The target was PqqD, the bacterial pyrroloquinoline quinone biosynthesis protein.

Target sequence: MLKSGQAFLQQRFRKDPDFVYRRIAQECLVVPIRHQVGDLNYIYVLNPVADRIWELLDGQNTVQEIRDRLLAEFKATAQEVEQDLREFLEQLVEIGGIKEA

Starting nanobody, numbered sequentially along the chain: QVQLVESGGGLVQAGGSLRLSCAASGNLRNIISAGWYRQTPGSQRELVATIEAVNNLFAGNTNYVDSVKGRFTISGDNAKNTVYLQMSSLKPEDTAVYYCNLSMRLSRIGWSIVYWGQGTQVTVSS

Modelled complex:
Amino acid sequence: MLKSGQAFLQQRFRKDPDFVYRRIAQECLVVPIRHQVGDLNYIYVLNPVADRIWELLDGQNTVQEIRDRLLAEFKATAQEVEQDLREFLEQLVEIGGIKEA
Amino acid sequence: QVQLVESGGGLVQAGGSLRLSCAASGNLRNIISAGWYRQTPGSQRELVATIEAVNNLFAGNTNYVDSVKGRFTISGDNAKNTVYLQMSSLKPEDTAVYYCNLSMRLSRIGWSIVYWGQGTQVTVSS
């Protein structure tokens, strides 16, 4: 449940413990684990930007703090980062990978 | 949601041929690639062949593991959302469960989702 505008930038999210991070070779993977559901037929593959966002979703950082860190670490505009961050977080909420903290 | 269903496996004599099919259904968008993998008991799943997507069509570059080059061909039928593995000159060491996968880009920051099928058994008798 993502808010809009400045309220979105003040939100904080934490990872759901049923989503397990693995680094295998040079790939960063997030694997959903469901206690009462059979084997899932998909995994998520994170590139370096997504991997960094996943790391920063610790229940402590606001979305704005995550954006500011990404702007310092990657070559992108604030508008690009905010749009990408919103899209990524919407997808993570939809699949149950993060919850508002 | 995307579902992949493999078919076409079975028992075949060495030197024979099989065509595996991987039918994809659901919301197919932003496809990066599809591939075939195989696995024997006690081993990790290994790559067999991949095909890159171009504008959501299975029409891009192909790659093969060395052991199947010249014998296996990966292709697609975009009207049917289906990826094929044509296997010829089959050998007993090709015996495995064959899995297809499909990679789709979720956002422009570059994360993706990889779907897998349930697998189809290929058994090559000597």

All structures and binding effects described here were predicted by computation, and none was measured in a laboratory.

## Mutant 1: I32L + M104L + I113V

In the starting nanobody, the first parent, Ile113 of the CDR3 loop lay against target Tyr42 and Tyr44. Ile32 in CDR1 and Met104 in CDR3 made no lasting target contact. Predicted binding was essentially unchanged, and the parent was kept. Val113 reached both tyrosines and neither leucine engaged the target, suggesting that a smaller branched side chain sufficed at 113.

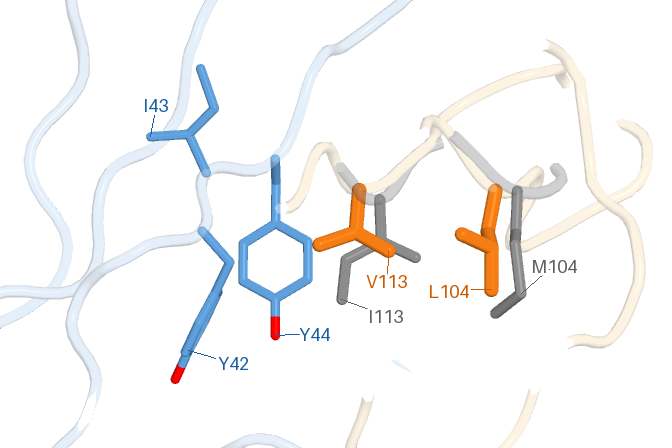
I113V and M104L are shown with old side chains in gray, new ones in orange, and target Tyr42, Ile43 and Tyr44 in blue. Dashes in these pictures mark polar contacts in a single prediction; the text goes by what most predictions agree on, which may be fewer bonds.

## Mutant 2: G110A

Gly110 in CDR3 only grazed target Val45 and Asn47. Alanine was predicted to weaken binding, and the mutant could not be placed reliably. A methyl group may have cost the loop flexibility while burying too little surface to compensate.

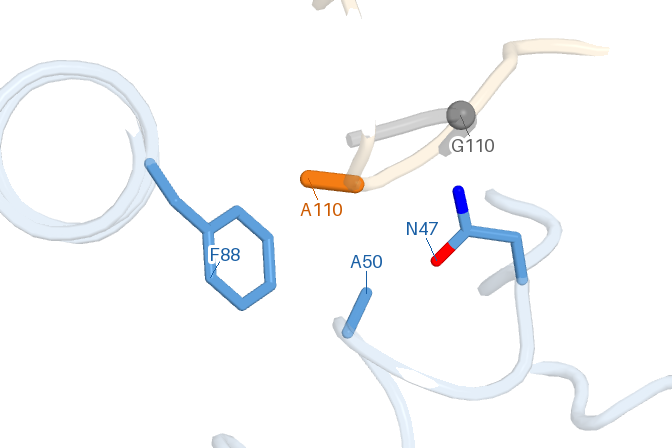
G110A is shown beside target Asn47, Ala50 and Phe88.

## Mutant 3: S107R + S112T + Y115I

In CDR3, Ser107 touched target Glu87, Ser112 paired its backbone with target Val45, and Tyr115 rested on target Tyr42. The mutant was inferior by the score. With no dependable structure, the loss could not be assigned to any one edit.

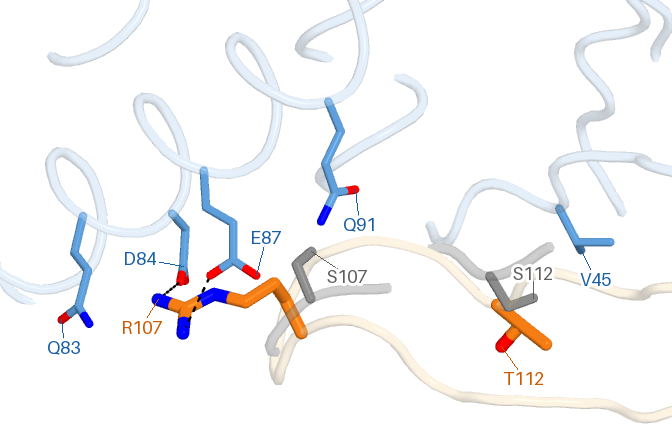
S112T and S107R appear with target Val45, Glu87 and Gln91.

## Mutant 4: I109H

Ile109 in CDR3 made a backbone hydrogen bond to target Asn47 and nestled among target Val49, Ala50, Asp84 and Phe88. The modelled interaction got weaker, and no convincing arrangement emerged. Polar histidine probably suited this largely hydrophobic patch less well.

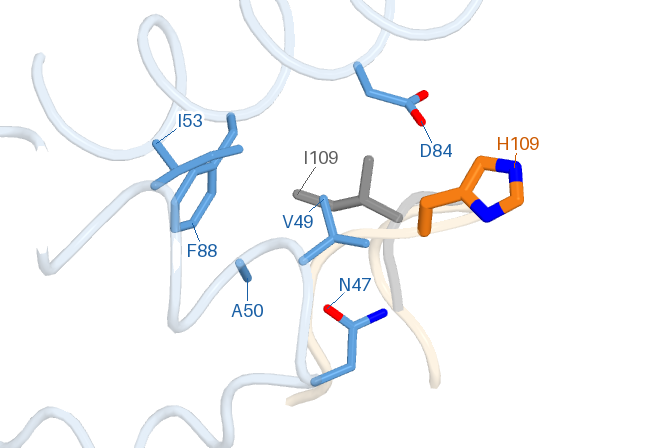
I109H is drawn with target Val49, Ala50, Asp84 and Phe88.

## Mutant 5: G110Y

Tyrosine replaced the glycine that brushed target Val45 and Asn47. The edit was predicted to strengthen binding, and this mutant became the parent. Tyr110 paired its backbone with target Asn47 and lay against Val49, Ala50, Ile53, Asp84 and Phe88 on the target's helices. Binder Ile109 gave up target Ala50 and Phe88, while binder Trp111 gained target Ile95. Binder Arg108 lost its packing against target Asp84 but kept their salt bridge. Unlike alanine, the aromatic ring apparently buried enough surface to repay the loss of glycine.

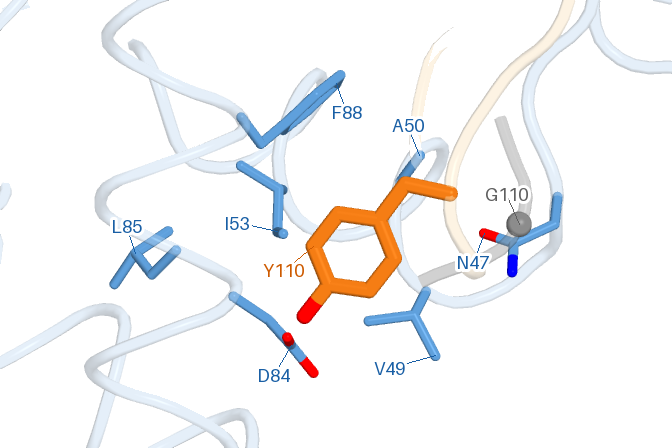
G110Y is shown with target Asn47, Val49, Ile53 and Phe88.

## Mutant 6: R108S + Y110G + I113V

Arg108 formed the salt bridge to target Asp84, Tyr110 covered the helical patch, and Ile113 touched target Tyr42 and Tyr44. The modelled interface deteriorated sharply, leaving no reliable placement. Since Val113 had been tolerated earlier, losing the ring, the charge or both was the likelier cause.

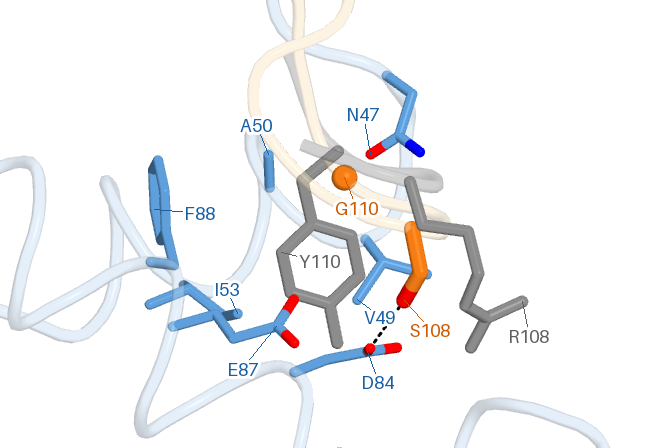
Y110G and R108S appear beside target Ile53, Asp84 and Phe88.

## Mutant 7: I109V + Y110F + S112N

The backbones of Ile109 and Tyr110 bonded to target Asn47, and that of Ser112 to target Val45, while the tyrosine ring occupied the helical patch. The modelled interaction got weaker, and its geometry was uncertain. Phenylalanine preserved the ring, but the effect of its missing hydroxyl could not be separated from the other edits.

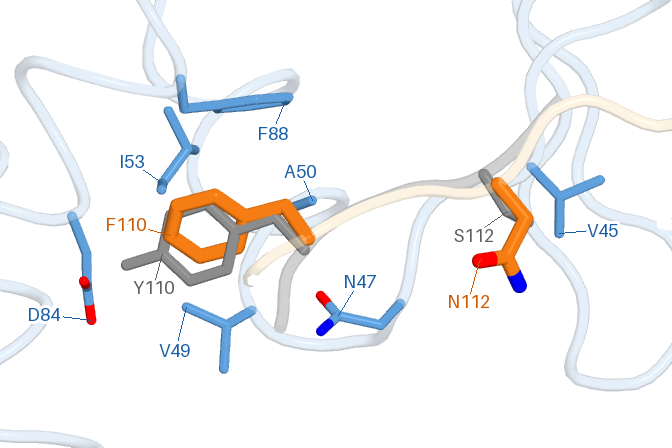
Y110F and S112N are drawn with target Val45, Asn47 and Phe88.

## Mutant 8: S33N + R105P + Y110G

Ser33 in CDR1 and Arg105 in CDR3 had no persistent target partners, whereas Tyr110 filled the helical patch. The mutant was far inferior by the score and gave no trustworthy complex. Removing the ring presumably undid its benefit, and proline may also have distorted the loop.

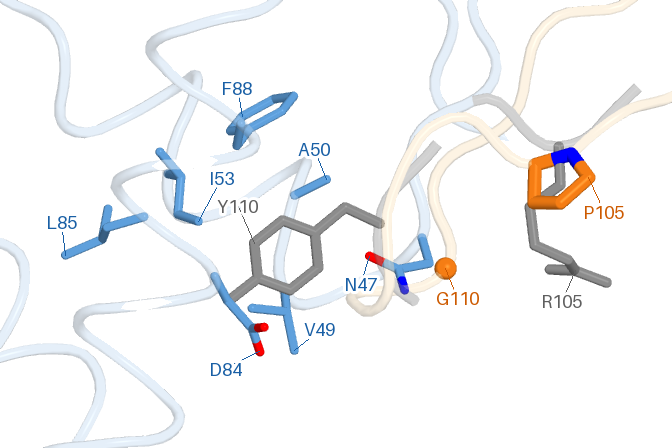
Y110G and R105P are shown with target Val49, Ile53 and Phe88.

## Mutant 9: S107D + R108K + Y110F

Ser107 skimmed target Glu87 and Gln91, Arg108 paired with target Asp84, and Tyr110 sat on the helical patch. The edits were predicted to weaken binding greatly. No new contacts could be established, but an aspartate near the target's acidic residues may have been repelled, and lysine may have replaced arginine poorly.

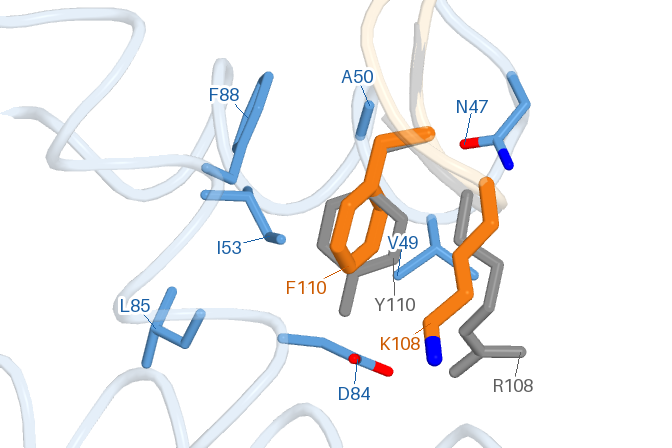
Y110F and R108K appear with target Ile53, Asp84 and Phe88.

## Mutant 10: S112F

Ser112 was hydrogen-bonded, backbone to backbone, with Val45 on a target strand. The modelled interaction got much weaker, with no settled binding geometry. In this parent, the loop apparently could not accommodate a bulky ring at that point in the strand pairing.

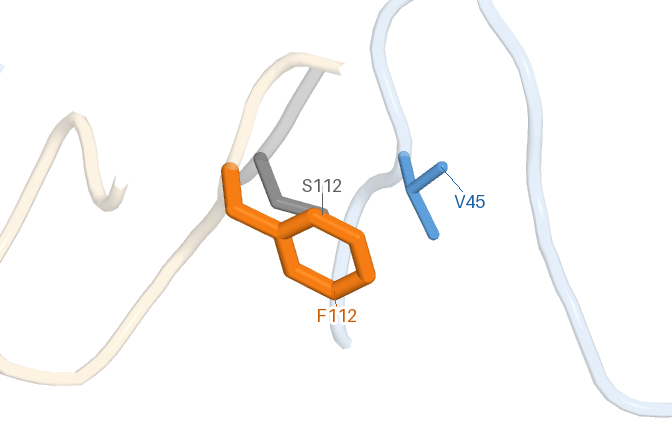
S112F is shown beside target Val45.

## Mutant 11: N55D + Y110W + I113V

Asn55 in CDR2 had no stable target contact, Tyr110 covered the helical patch, and Ile113 met target Tyr42 and Tyr44. The modelled interface improved, and all three edits passed into the new parent. Trp110 kept the backbone bond to target Asn47 and added packing against target Asn47 and Leu85, while losing target Ala50. Asp55 made no steady contact, and Val113 retained both tyrosines. The larger ring was the most plausible source of the gain, although no mutant isolated it.

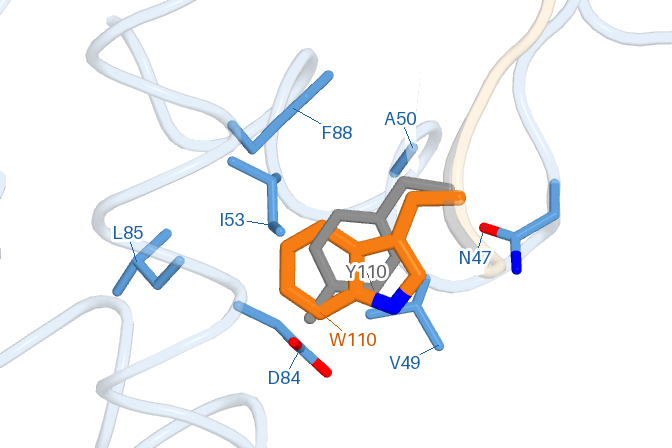
Y110W is drawn with target Asn47, Ile53, Leu85 and Phe88.

## Mutant 12: R108E + W111L + Y115A

Arg108 paired with target Asp84, and Tyr115 touched target Tyr42. Trp111 occupied a pocket formed by target Tyr44, Leu46, Phe88, Gln91, Leu92 and Ile95, and hydrogen-bonded to that glutamine. The mutant was far inferior by the score and could not be positioned with confidence. Charge reversal and the loss of two aromatic side chains could each have contributed.

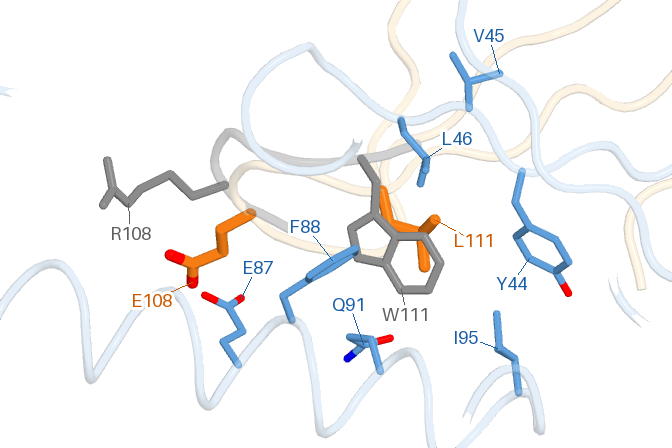
W111L and R108E appear with target Tyr44, Glu87, Phe88 and Gln91.

## Mutant 13: I109M + V113S + Y115L

Ile109 made a backbone bond to target Asn47, Val113 touched target Tyr42 and Tyr44, and Tyr115 also met target Tyr42. The edits were predicted to weaken binding. Yet those contacts persisted, Leu115 added target Asn41, and binder Val2 gained a backbone bond to target Tyr42. The contacts did not explain the loss, though polar serine may have covered the tyrosines less effectively.

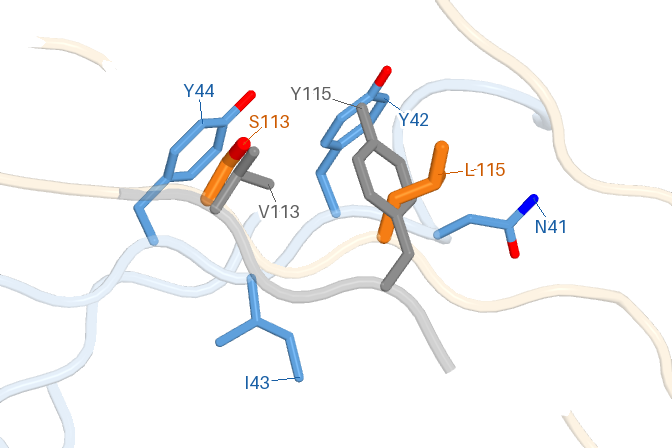
V113S and Y115L are shown with target Asn41, Tyr42 and Tyr44.

## Mutant 14: L106D + W111Y + V113I

Leu106 in CDR3 leaned on target Tyr44 and made a backbone bond to target Gln91. Trp111 filled the adjoining pocket, and Val113 touched both target tyrosines. The modelled interface deteriorated severely, and no clear structure resulted. Because isoleucine had already served at 113, the new charge and the smaller ring in hydrophobic surroundings were the likelier causes.

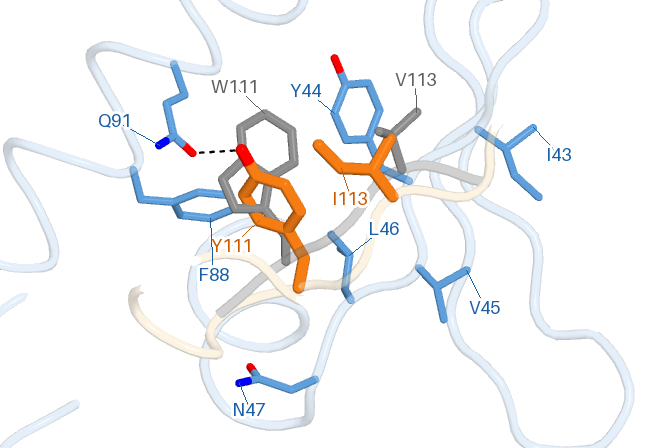
W111Y and V113I are drawn with target Tyr44, Leu46, Phe88 and Gln91.

## Mutant 15: S112H + V113I + Y115K

Along the target strand, binder Ser112 bonded to Val45, binder Val113 met Tyr42 and Tyr44, and binder Tyr115 lay on Tyr42. The modelled interaction got much weaker. The new contacts were uncertain, but histidine, lysine or both may have disturbed the pairing with that strand.

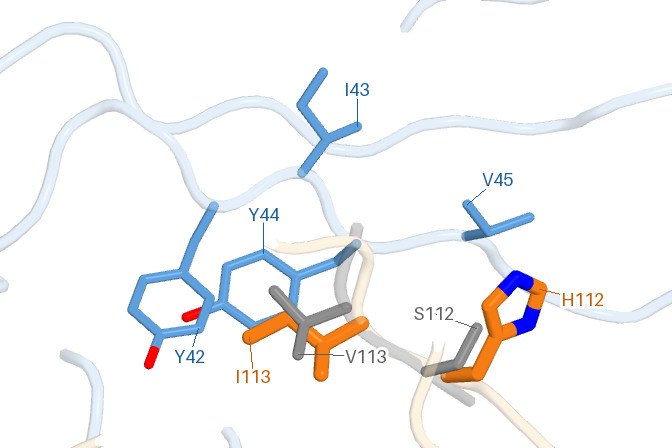
V113I and S112H appear beside target Tyr42, Tyr44 and Val45.

## Mutant 16: I31L + S112F + Y115N

Ile31 in CDR1 had no lasting target contact, Ser112 paired with target Val45, and Tyr115 rested on target Tyr42. The edits were predicted to strengthen binding greatly, and this mutant became the parent. Phe112 lay against target Tyr42 and Tyr44, Asn115 paired its backbone with target Asn41, and Leu31 remained without a target partner.

Much of CDR3 had slipped along the target by one residue. Trp110 took over the pocket formerly held by Trp111, Ile109 returned to the helical patch, and Trp111 inherited the backbone bond to target Val45. Binder Val2 also gained a backbone bond to target Tyr42, and binder Ser107 settled against target Glu87. The shift probably helped by giving Phe112 aromatic neighbours. Since S112F alone had fared badly in an earlier parent, any benefit seemed to depend on context, perhaps Trp110 or Asn115.

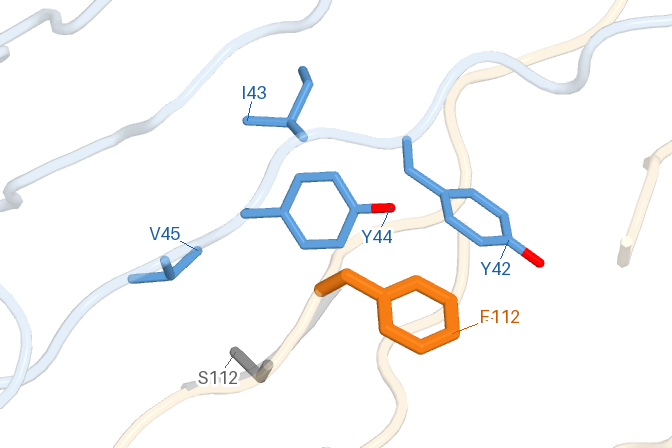
S112F is shown with target Tyr42, Ile43, Tyr44 and Val45.

## Mutant 17: R108S

Arg108 still formed its salt bridge with target Asp84. The mutant was far inferior by the score and had no dependable placement. This single edit isolated the arginine's importance, which probably lay in a charge pairing that short, neutral serine could not supply.

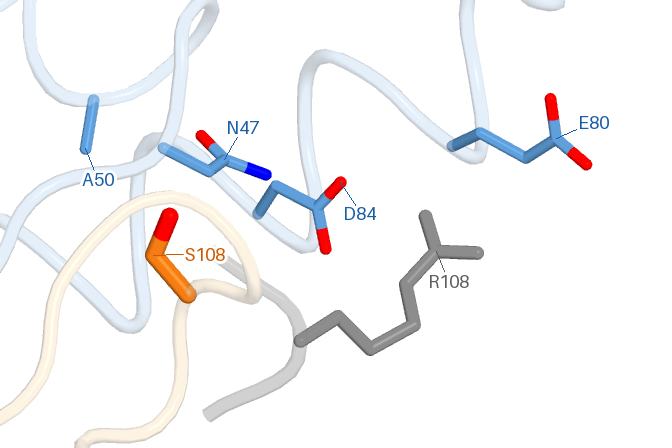
R108S is laid onto the parent's pose, beside target Glu80 and Asp84.

## What the predictions favored

The best design was mutant 16, which carried I31L + N55D + G110W + S112F + I113V + Y115N. It was far superior to the start by the score, and its interface was predicted with confidence.

Final sequence: QVQLVESGGGLVQAGGSLRLSCAASGNLRNLISAGWYRQTPGSQRELVATIEAVDNLFAGNTNYVDSVKGRFTISGDNAKNTVYLQMSSLKPEDTAVYYCNLSMRLSRIWWFVVNWGQGTQVTVSS

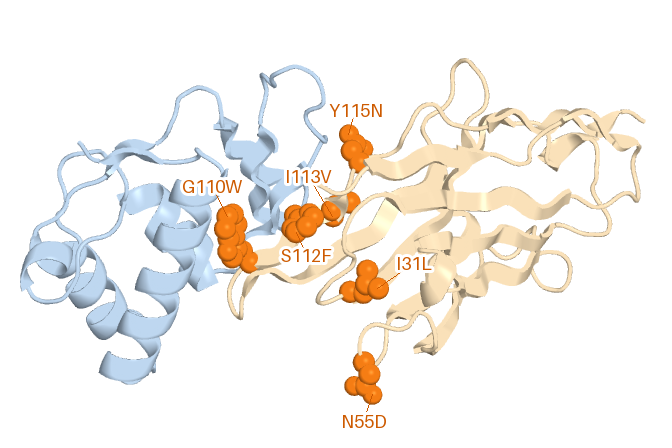
The final complex is shown with the target in pale blue, the binder in pale orange, and side chains that differ from the start as orange spheres.

The predictions favored a CDR3 that paired its backbone with target Asn41, Ile43, Val45 and Asn47 while filling the hydrophobic surfaces alongside. In the final arrangement, this meant nonpolar Ile109 on the helical patch, large aromatic Trp110 in the pocket around target Leu46, Phe88 and Leu92, and Phe112 against target Tyr42 and Tyr44. Binder Leu106 and Val114 added nonpolar cover for those tyrosines, and Arg108 supplied a positive charge opposite target Asp84.

The clearest thing to avoid was losing that arginine. Mutants with acidic residues at binder positions 106 to 108, or a smaller residue in the tryptophan pocket, were also disfavored, though these edits were tried only in combinations. Because the loop could slip, each side chain was best judged by the target surface it faced in that particular design.